The target is the transcription regulator PadR N-terminal domain-containing protein from Archaea.

Target sequence: MTEDPKKQFVQRISRSFLDILILRLIQAEPMWGYKIIKKTESLFEIKLRHGAIYPLLNTLEAEGYARSEKITKKGRIRKVYEITPKGIQLIDAYHEVLKEQLEKLDLQKEA

Starting binder sequence: QSPEEQAIERIAMLVEGLQALVKGGPKRMLKLTQYLLERLEEKTDKRIKASTSPKNKRILKALYRKIIKLKAEVEEALRQQ

All structures and outcomes described here come from computational prediction of the binding interface, not from measurement.

The first trial substitutes Glu5→Trp in the binder's first helix, where the glutamate makes no lasting contact with the target. The variant's predicted binding parallels that of the starting design, which is retained. The tryptophan also finds no steady partner, and a large aromatic ring probably adds little without a surface to lie against.

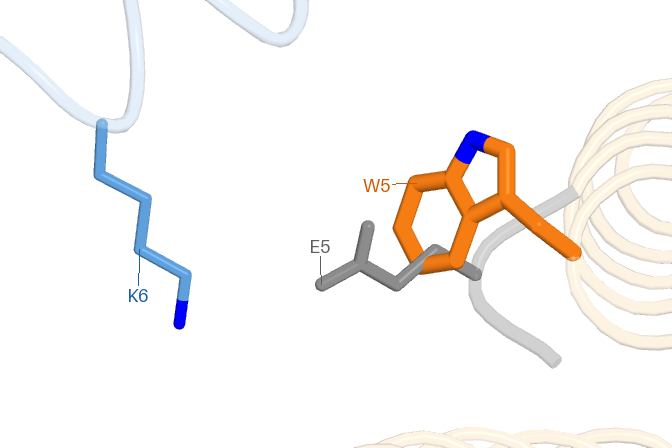
Glu5→Trp near target Lys6, with the old side chain in gray, the new one in orange and target residues in blue. Throughout, dashed lines are the polar contacts of just the one model drawn; the text counts only contacts that most of the models share.

The next trial combines Leu14→Ser + Leu36→Arg. Binder Leu14, in the first helix, rests against target Leu98, Gln101 and Leu102, while Leu36, in the second, meets target Lys99 and Leu102. The pair is predicted to reduce affinity greatly and is discarded. No reliable binding mode emerges. Serine may leave a hydrophobic patch uncovered, and arginine may bring a positive charge too near target Lys99, but their effects cannot be separated.

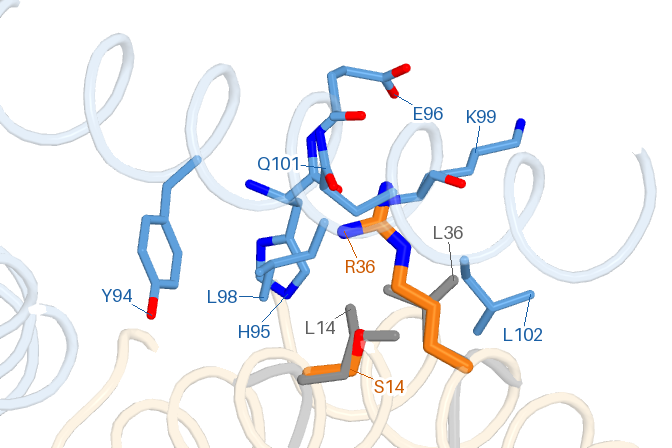
Leu14→Ser + Leu36→Arg, superimposed on the earlier pose, with target Leu98, Lys99, Gln101 and Leu102.

Gly24→Tyr alters the loop between these helices, where the binder's glycine hydrogen-bonds through its backbone to target Arg24. When the substitution is modeled, the complex is destabilized, so the glycine stays. The variant cannot be placed on the target with confidence. The bulky ring may fit poorly here, or it may disturb a turn that glycine accommodates easily.

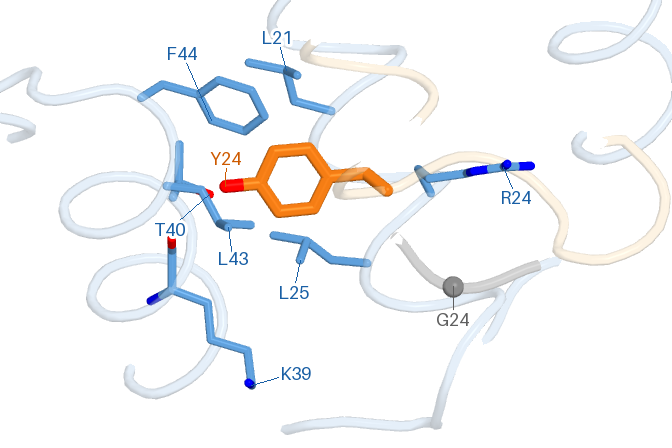
Gly24→Tyr, superimposed on the earlier pose, among target Leu21, Arg24, Leu25, Leu43 and Phe44.

Consider Glu5→Tyr + Leu14→Val, which changes both the unengaged glutamate and the leucine lying against target Leu98, Gln101 and Leu102. Predicted affinity is neither clearly raised nor lowered, and the starting design remains. Binder Tyr5 has no stable contact, Val14 reaches only target Gln101, and binder Ala20 loses touch with target Leu21. The contacts do not explain why these losses cost so little, although a smaller hydrophobic residue appears tolerable at position 14.

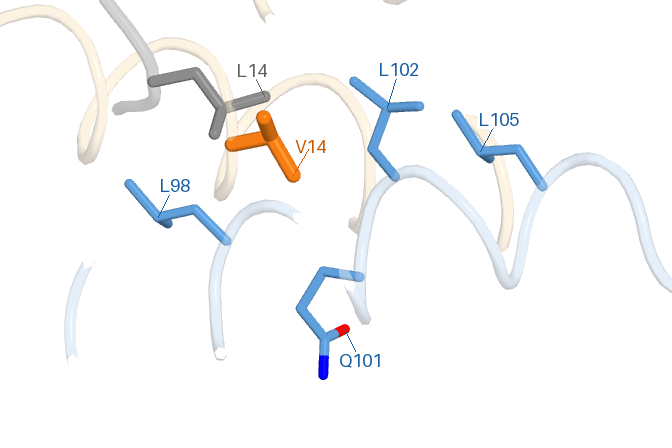
Leu14→Val beside target Leu98, Gln101, Leu102 and Leu105.

Ala20→Pro + Arg47→Tyr acts at opposite ends of the interface. Binder Ala20, late in the first helix, touches target Leu21, and Arg47, in the second helix, only grazes target Leu105 and Gln108. Predicted binding goes up, making this the best design so far. Pro20 nestles against target Phe17 and Phe44 and Tyr47 settles on target Leu105, although binder Met29 loses target Ile91. Both new rings cover nonpolar surface, so either could account for the gain.

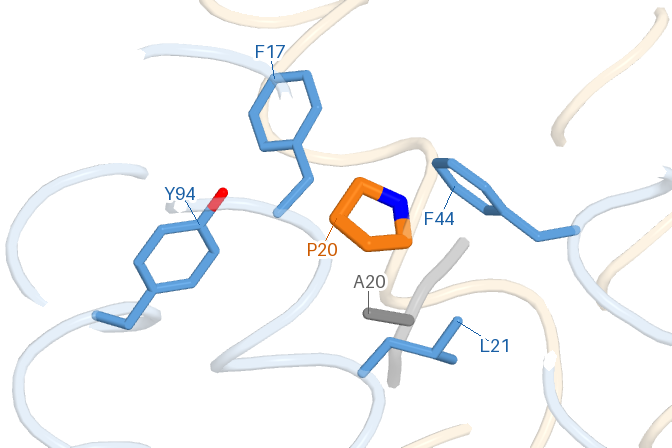
Ala20→Pro with target Phe17, Leu21, Phe44 and Tyr94.

Tyr47→Trp enlarges the binder ring that now sits on target Leu105. The modeled interaction keeps about the strength of the best design so far, and tyrosine is retained. Trp47 hydrogen-bonds to the backbone of target Leu105 and leans on target Leu107. It seems to exchange one set of contacts for another of similar value.

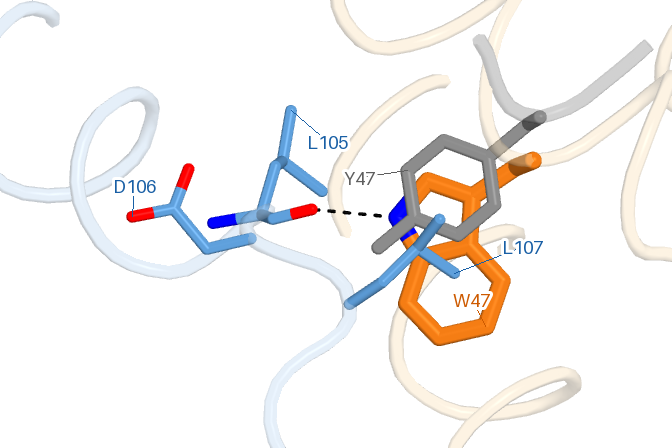
Tyr47→Trp beside target Leu105, Asp106 and Leu107.

In Glu16→Met + Pro20→Leu, both original binder residues touch target Phe17, and the proline also meets target Phe44. The variant is predicted to underperform the best design so far and is set aside. Met16 contacts target Ile13 and Phe17, while Leu20 contacts target Phe17, Leu21 and Phe44. This broader hydrophobic contact does not explain the decline. Proline's compact shape or backbone constraint may matter, but the methionine could equally be responsible.

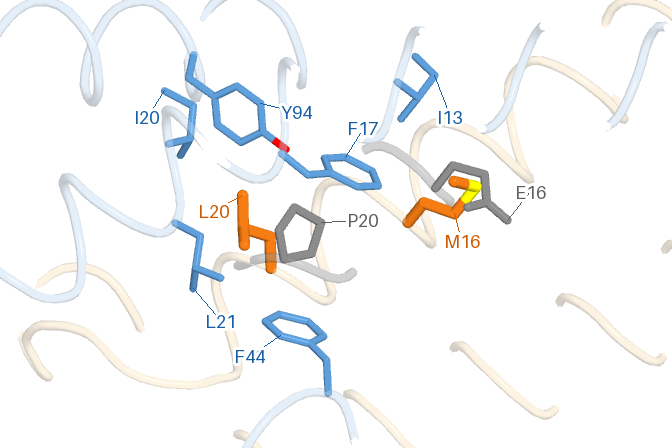
Glu16→Met + Pro20→Leu with target Ile13, Phe17, Leu21 and Phe44.

Arg28→Lys + Lys46→Leu changes the binder's second helix. In the current model, Arg28 only brushes target Gln27, and Lys46 lies against target Lys109. The pair is predicted to be roughly affinity-neutral and is not adopted. Lys28 has no persistent partner and Leu46 scarcely reaches target Leu107, which suggests that neither position contributes much in this design.

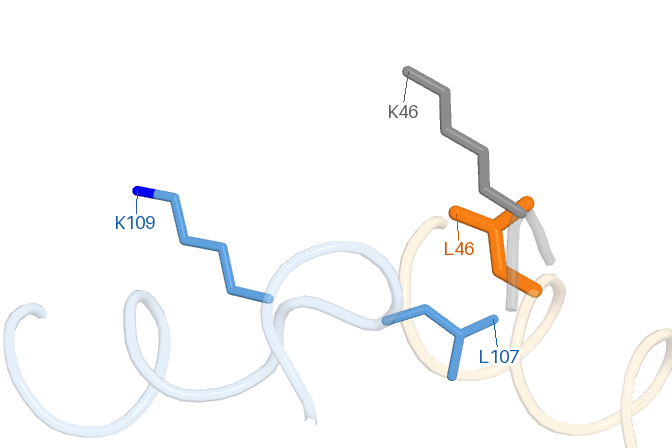
Lys46→Leu near target Leu107 and Lys109.

Arg10→Gly + Arg39→His replaces an arginine in each of these helices. Binder Arg10 hydrogen-bonds to target Gln101 and lies along target Leu105 and the like-charged Lys104, while Arg39 touches target Leu102. In the prediction, the complex is severely destabilized, and both arginines stay. No dependable pose remains. Glycine would forfeit the side-chain contacts at position 10 and may weaken the helix, although a cost from the histidine cannot be excluded.

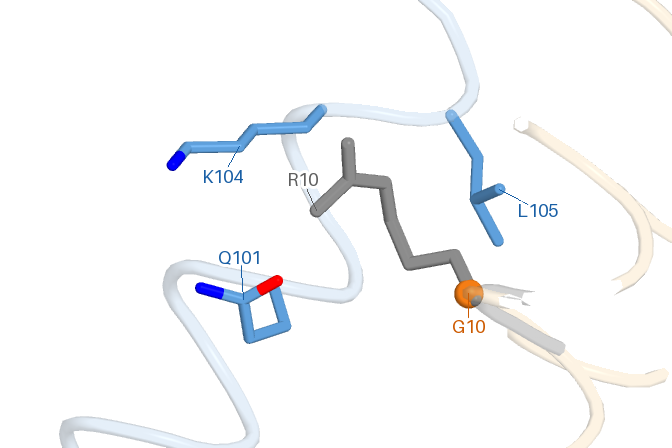
Arg10→Gly, superimposed on the earlier pose, with target Gln101, Lys104 and Leu105.

Now consider Lys23→His + Arg39→Glu, where the binder's loop lysine touches target Leu43 and its arginine touches target Leu102. Predicted affinity is raised, and both substitutions are carried forward. His23 reaches target Phe44 as well as Leu43, and Glu39 preserves the Leu102 contact despite the reversed charge. New hydrogen bonds also join the backbones of binder Gly25 and target Arg24, and link binder Lys43 to the backbone of target Leu102. The histidine ring may suit its nonpolar neighbors, but neither substitution is tested alone.

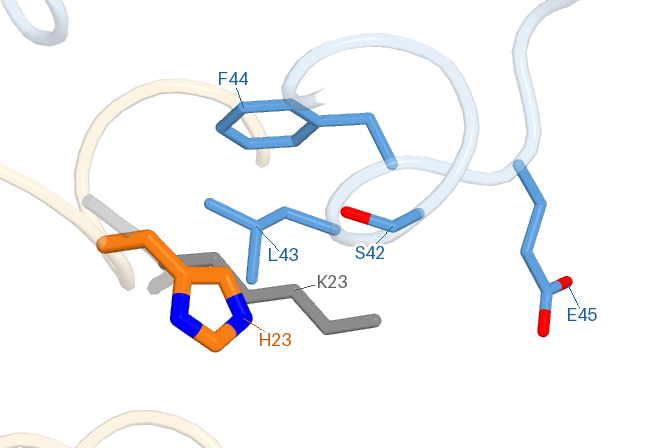
Lys23→His beside target Ser42, Leu43, Phe44 and Glu45.

Met29→Gln concerns a residue early in the binder's second helix that rests on target His95. Computed binding goes up, and the variant becomes the best design so far. Gln29 hydrogen-bonds to target Arg24, Gln27 and Asp92, touches target Ile91, and bonds through its backbone to target His95. Binder Arg28 regains a salt bridge to target Asp92 present in the starting design, while binder Leu21 and Gly25 give up contacts with target Arg24. The gain belongs to this substitution alone, probably because an amide can both donate and accept hydrogen bonds in a polar site that methionine leaves unsatisfied.

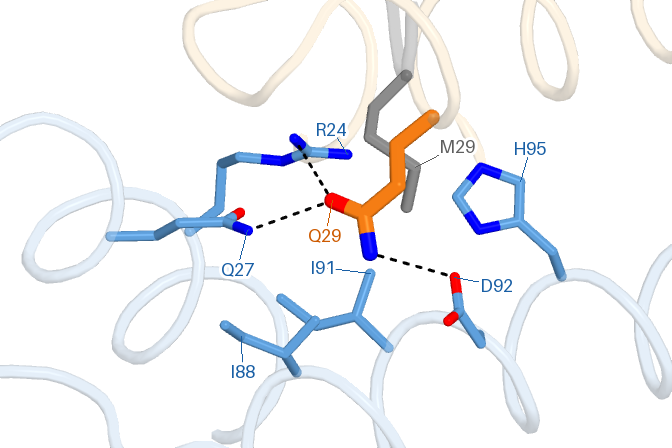
Met29→Gln among target Arg24, Gln27, Ile88, Ile91, Asp92 and His95.

His23→Leu + Gly24→Lys returns to the binder's loop, where the histidine now touches target Phe44 and the glycine only skims target Arg24 and Ala28. The modeled interaction gains strength, and both substitutions are kept. Leu23 fits against target Arg24, Leu25 and Leu43, and Lys24 reaches target Ala28. Both hydrogen-bond through their backbones to target Arg24, and binder Gln19 now meets target Phe44. Hydrophobic packing and backbone bonding plausibly reinforce each other. Glycine is evidently dispensable in this loop, so the earlier result with tyrosine may reflect that ring's shape or the different residues then around it.

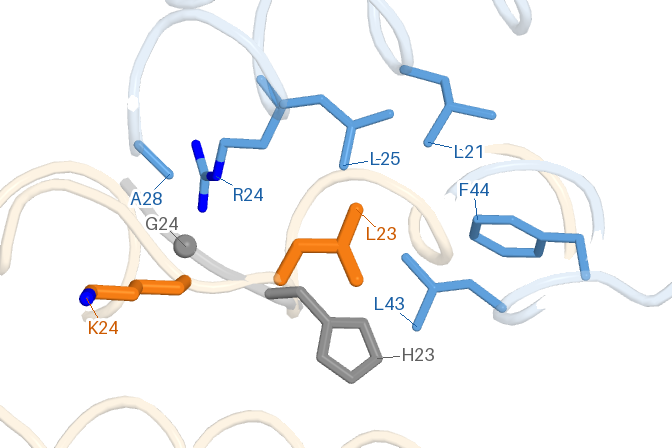
His23→Leu + Gly24→Lys with target Arg24, Leu25, Ala28, Leu43 and Phe44.

Arg10→Asn + Arg28→Met replaces the binder arginine that engages target Gln101, Lys104 and Leu105 and the one paired with target Asp92. Predicted binding falls short of the best design so far, which stands. Asn10 retains only target Leu105, and Met28 has no steady contact. Binder Lys24 also loses target Ala28, and Gln29 loses target Ile91. The missing hydrogen bond and salt bridge are both likely costs, apparently outweighing any relief of repulsion from target Lys104.

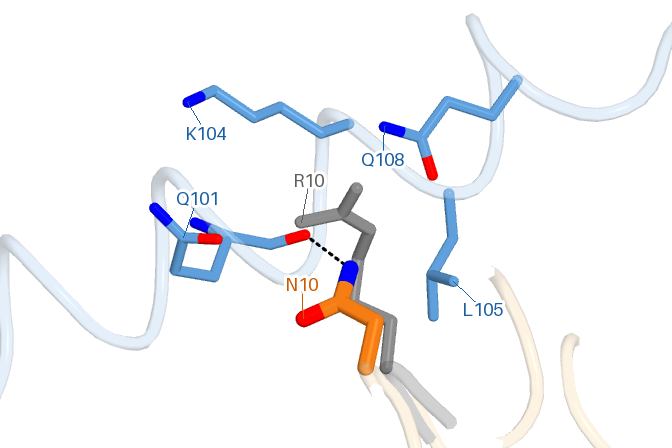
Arg10→Asn with target Gln101, Lys104, Leu105 and Gln108.

In Gln19→Arg + Leu32→Val, the binder's first-helix glutamine touches target Phe44, and its second-helix leucine touches target His95. The pair is predicted to have little effect on affinity and is not carried forward. Both contacts persist, and Arg19 adds a salt bridge to target Glu45 and a hydrogen bond to the backbone of target Phe44. Binder Leu21 regains contact with target Arg24, but binder Leu23 loses target Leu43, and Gln29 loses its bonds to target Arg24 and His95. Gains and losses may simply cancel.

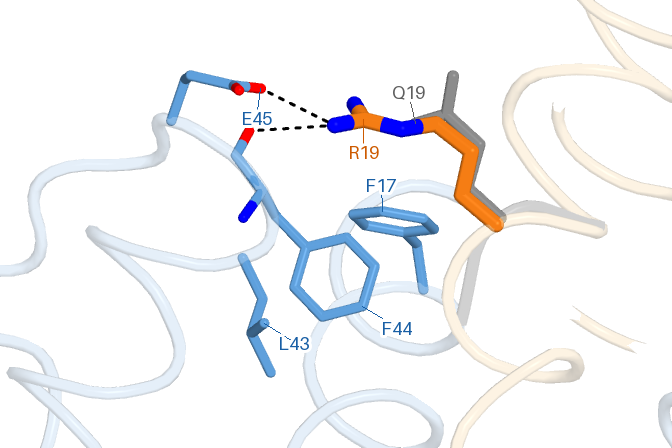
Gln19→Arg beside target Phe17, Leu43, Phe44 and Glu45.

Glu39→Gln removes the charge from a binder residue lying on target Leu102. When it is modeled, the complex is essentially unaffected, and glutamate stays. Gln39 keeps the contact, binder Leu36 replaces Leu40 against target Leu102, and binder Gln29 loses target Ile91. Arginine, glutamate and glutamine all touch the same leucine, suggesting that the aliphatic part of the side chain matters more than its charge.

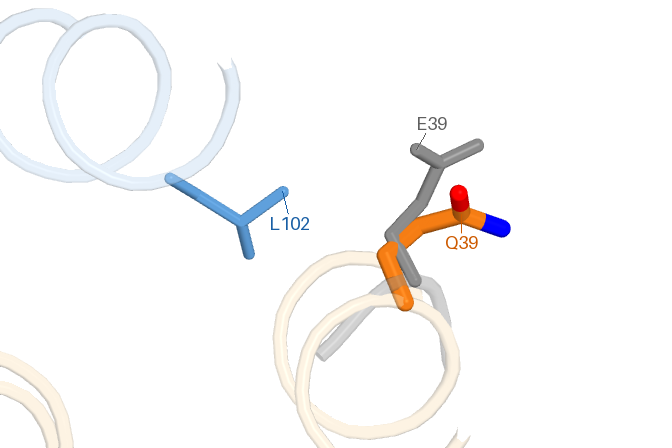
Glu39→Gln against target Leu102.

Leu23→Ser + Tyr47→Arg changes the binder leucine set against target Arg24, Leu25 and Leu43, along with the tyrosine that covers target Leu105 and now bonds to its backbone. Predicted affinity is lowered, and neither substitution is kept. Ser23 retains only its backbone bond to target Arg24, while Arg47 hydrogen-bonds to the target backbone at Leu105 and Gln108 without the ring's packing. Binder Lys24 and Gln29 lose their bonds to target Arg24, and Gln29 also loses target Ile91. Polar contacts seem a poor replacement for the lost hydrophobic ones, although each position's share is unknown.

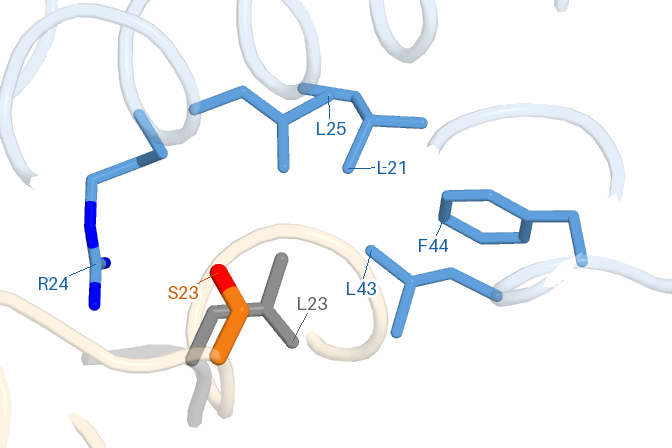
Leu23→Ser among target Leu21, Arg24, Leu25, Leu43 and Phe44.

The best design overall carries Ala20→Pro + Lys23→Leu + Gly24→Lys + Met29→Gln + Arg39→Glu + Arg47→Tyr. It is predicted to bind far better than the starting design, with a confidently modeled interface.

Final binder sequence: QSPEEQAIERIAMLVEGLQPLVLKGPKRQLKLTQYLLEELEEKTDKYIKASTSPKNKRILKALYRKIIKLKAEVEEALRQQ

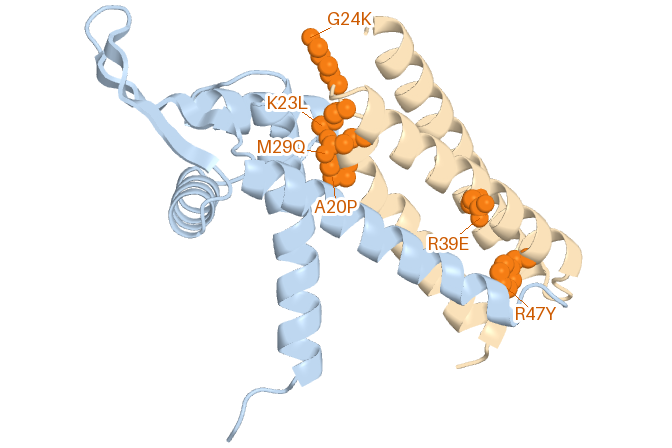
The final complex, with the target in pale blue, the binder in pale orange and side chains that differ from the start as orange spheres.

The predictions favor a binder that covers the target's nonpolar patches and satisfies the polar residues between them. Along target Leu98, Leu102 and Leu105, they favor hydrophobic side chains at binder positions 11, 14, 18 and 40 and an aromatic ring at 47, with a long side chain at 39 whose charge seems unimportant. Near target Phe17, Leu21, Leu25 and Leu43, they favor proline at binder position 20 and leucine at 23, with the loop backbone at 23 and 24 bonding to target Arg24. The clearest individual preference is for glutamine at binder position 29, amid target Arg24, Gln27 and Asp92. It is supported by binder Arg28 pairing with target Asp92, Arg10 bonding to target Gln101, and Lys43 pairing with target Asp106.

The predictions disfavor tyrosine at binder position 24, at least in the starting loop. Less certainly, since these substitutions come in pairs, they disfavor serine at 14 or 23, arginine at 36 or 47, and a short side chain at 10. Aromatic residues at position 5, which does not engage the target, bring no predicted benefit.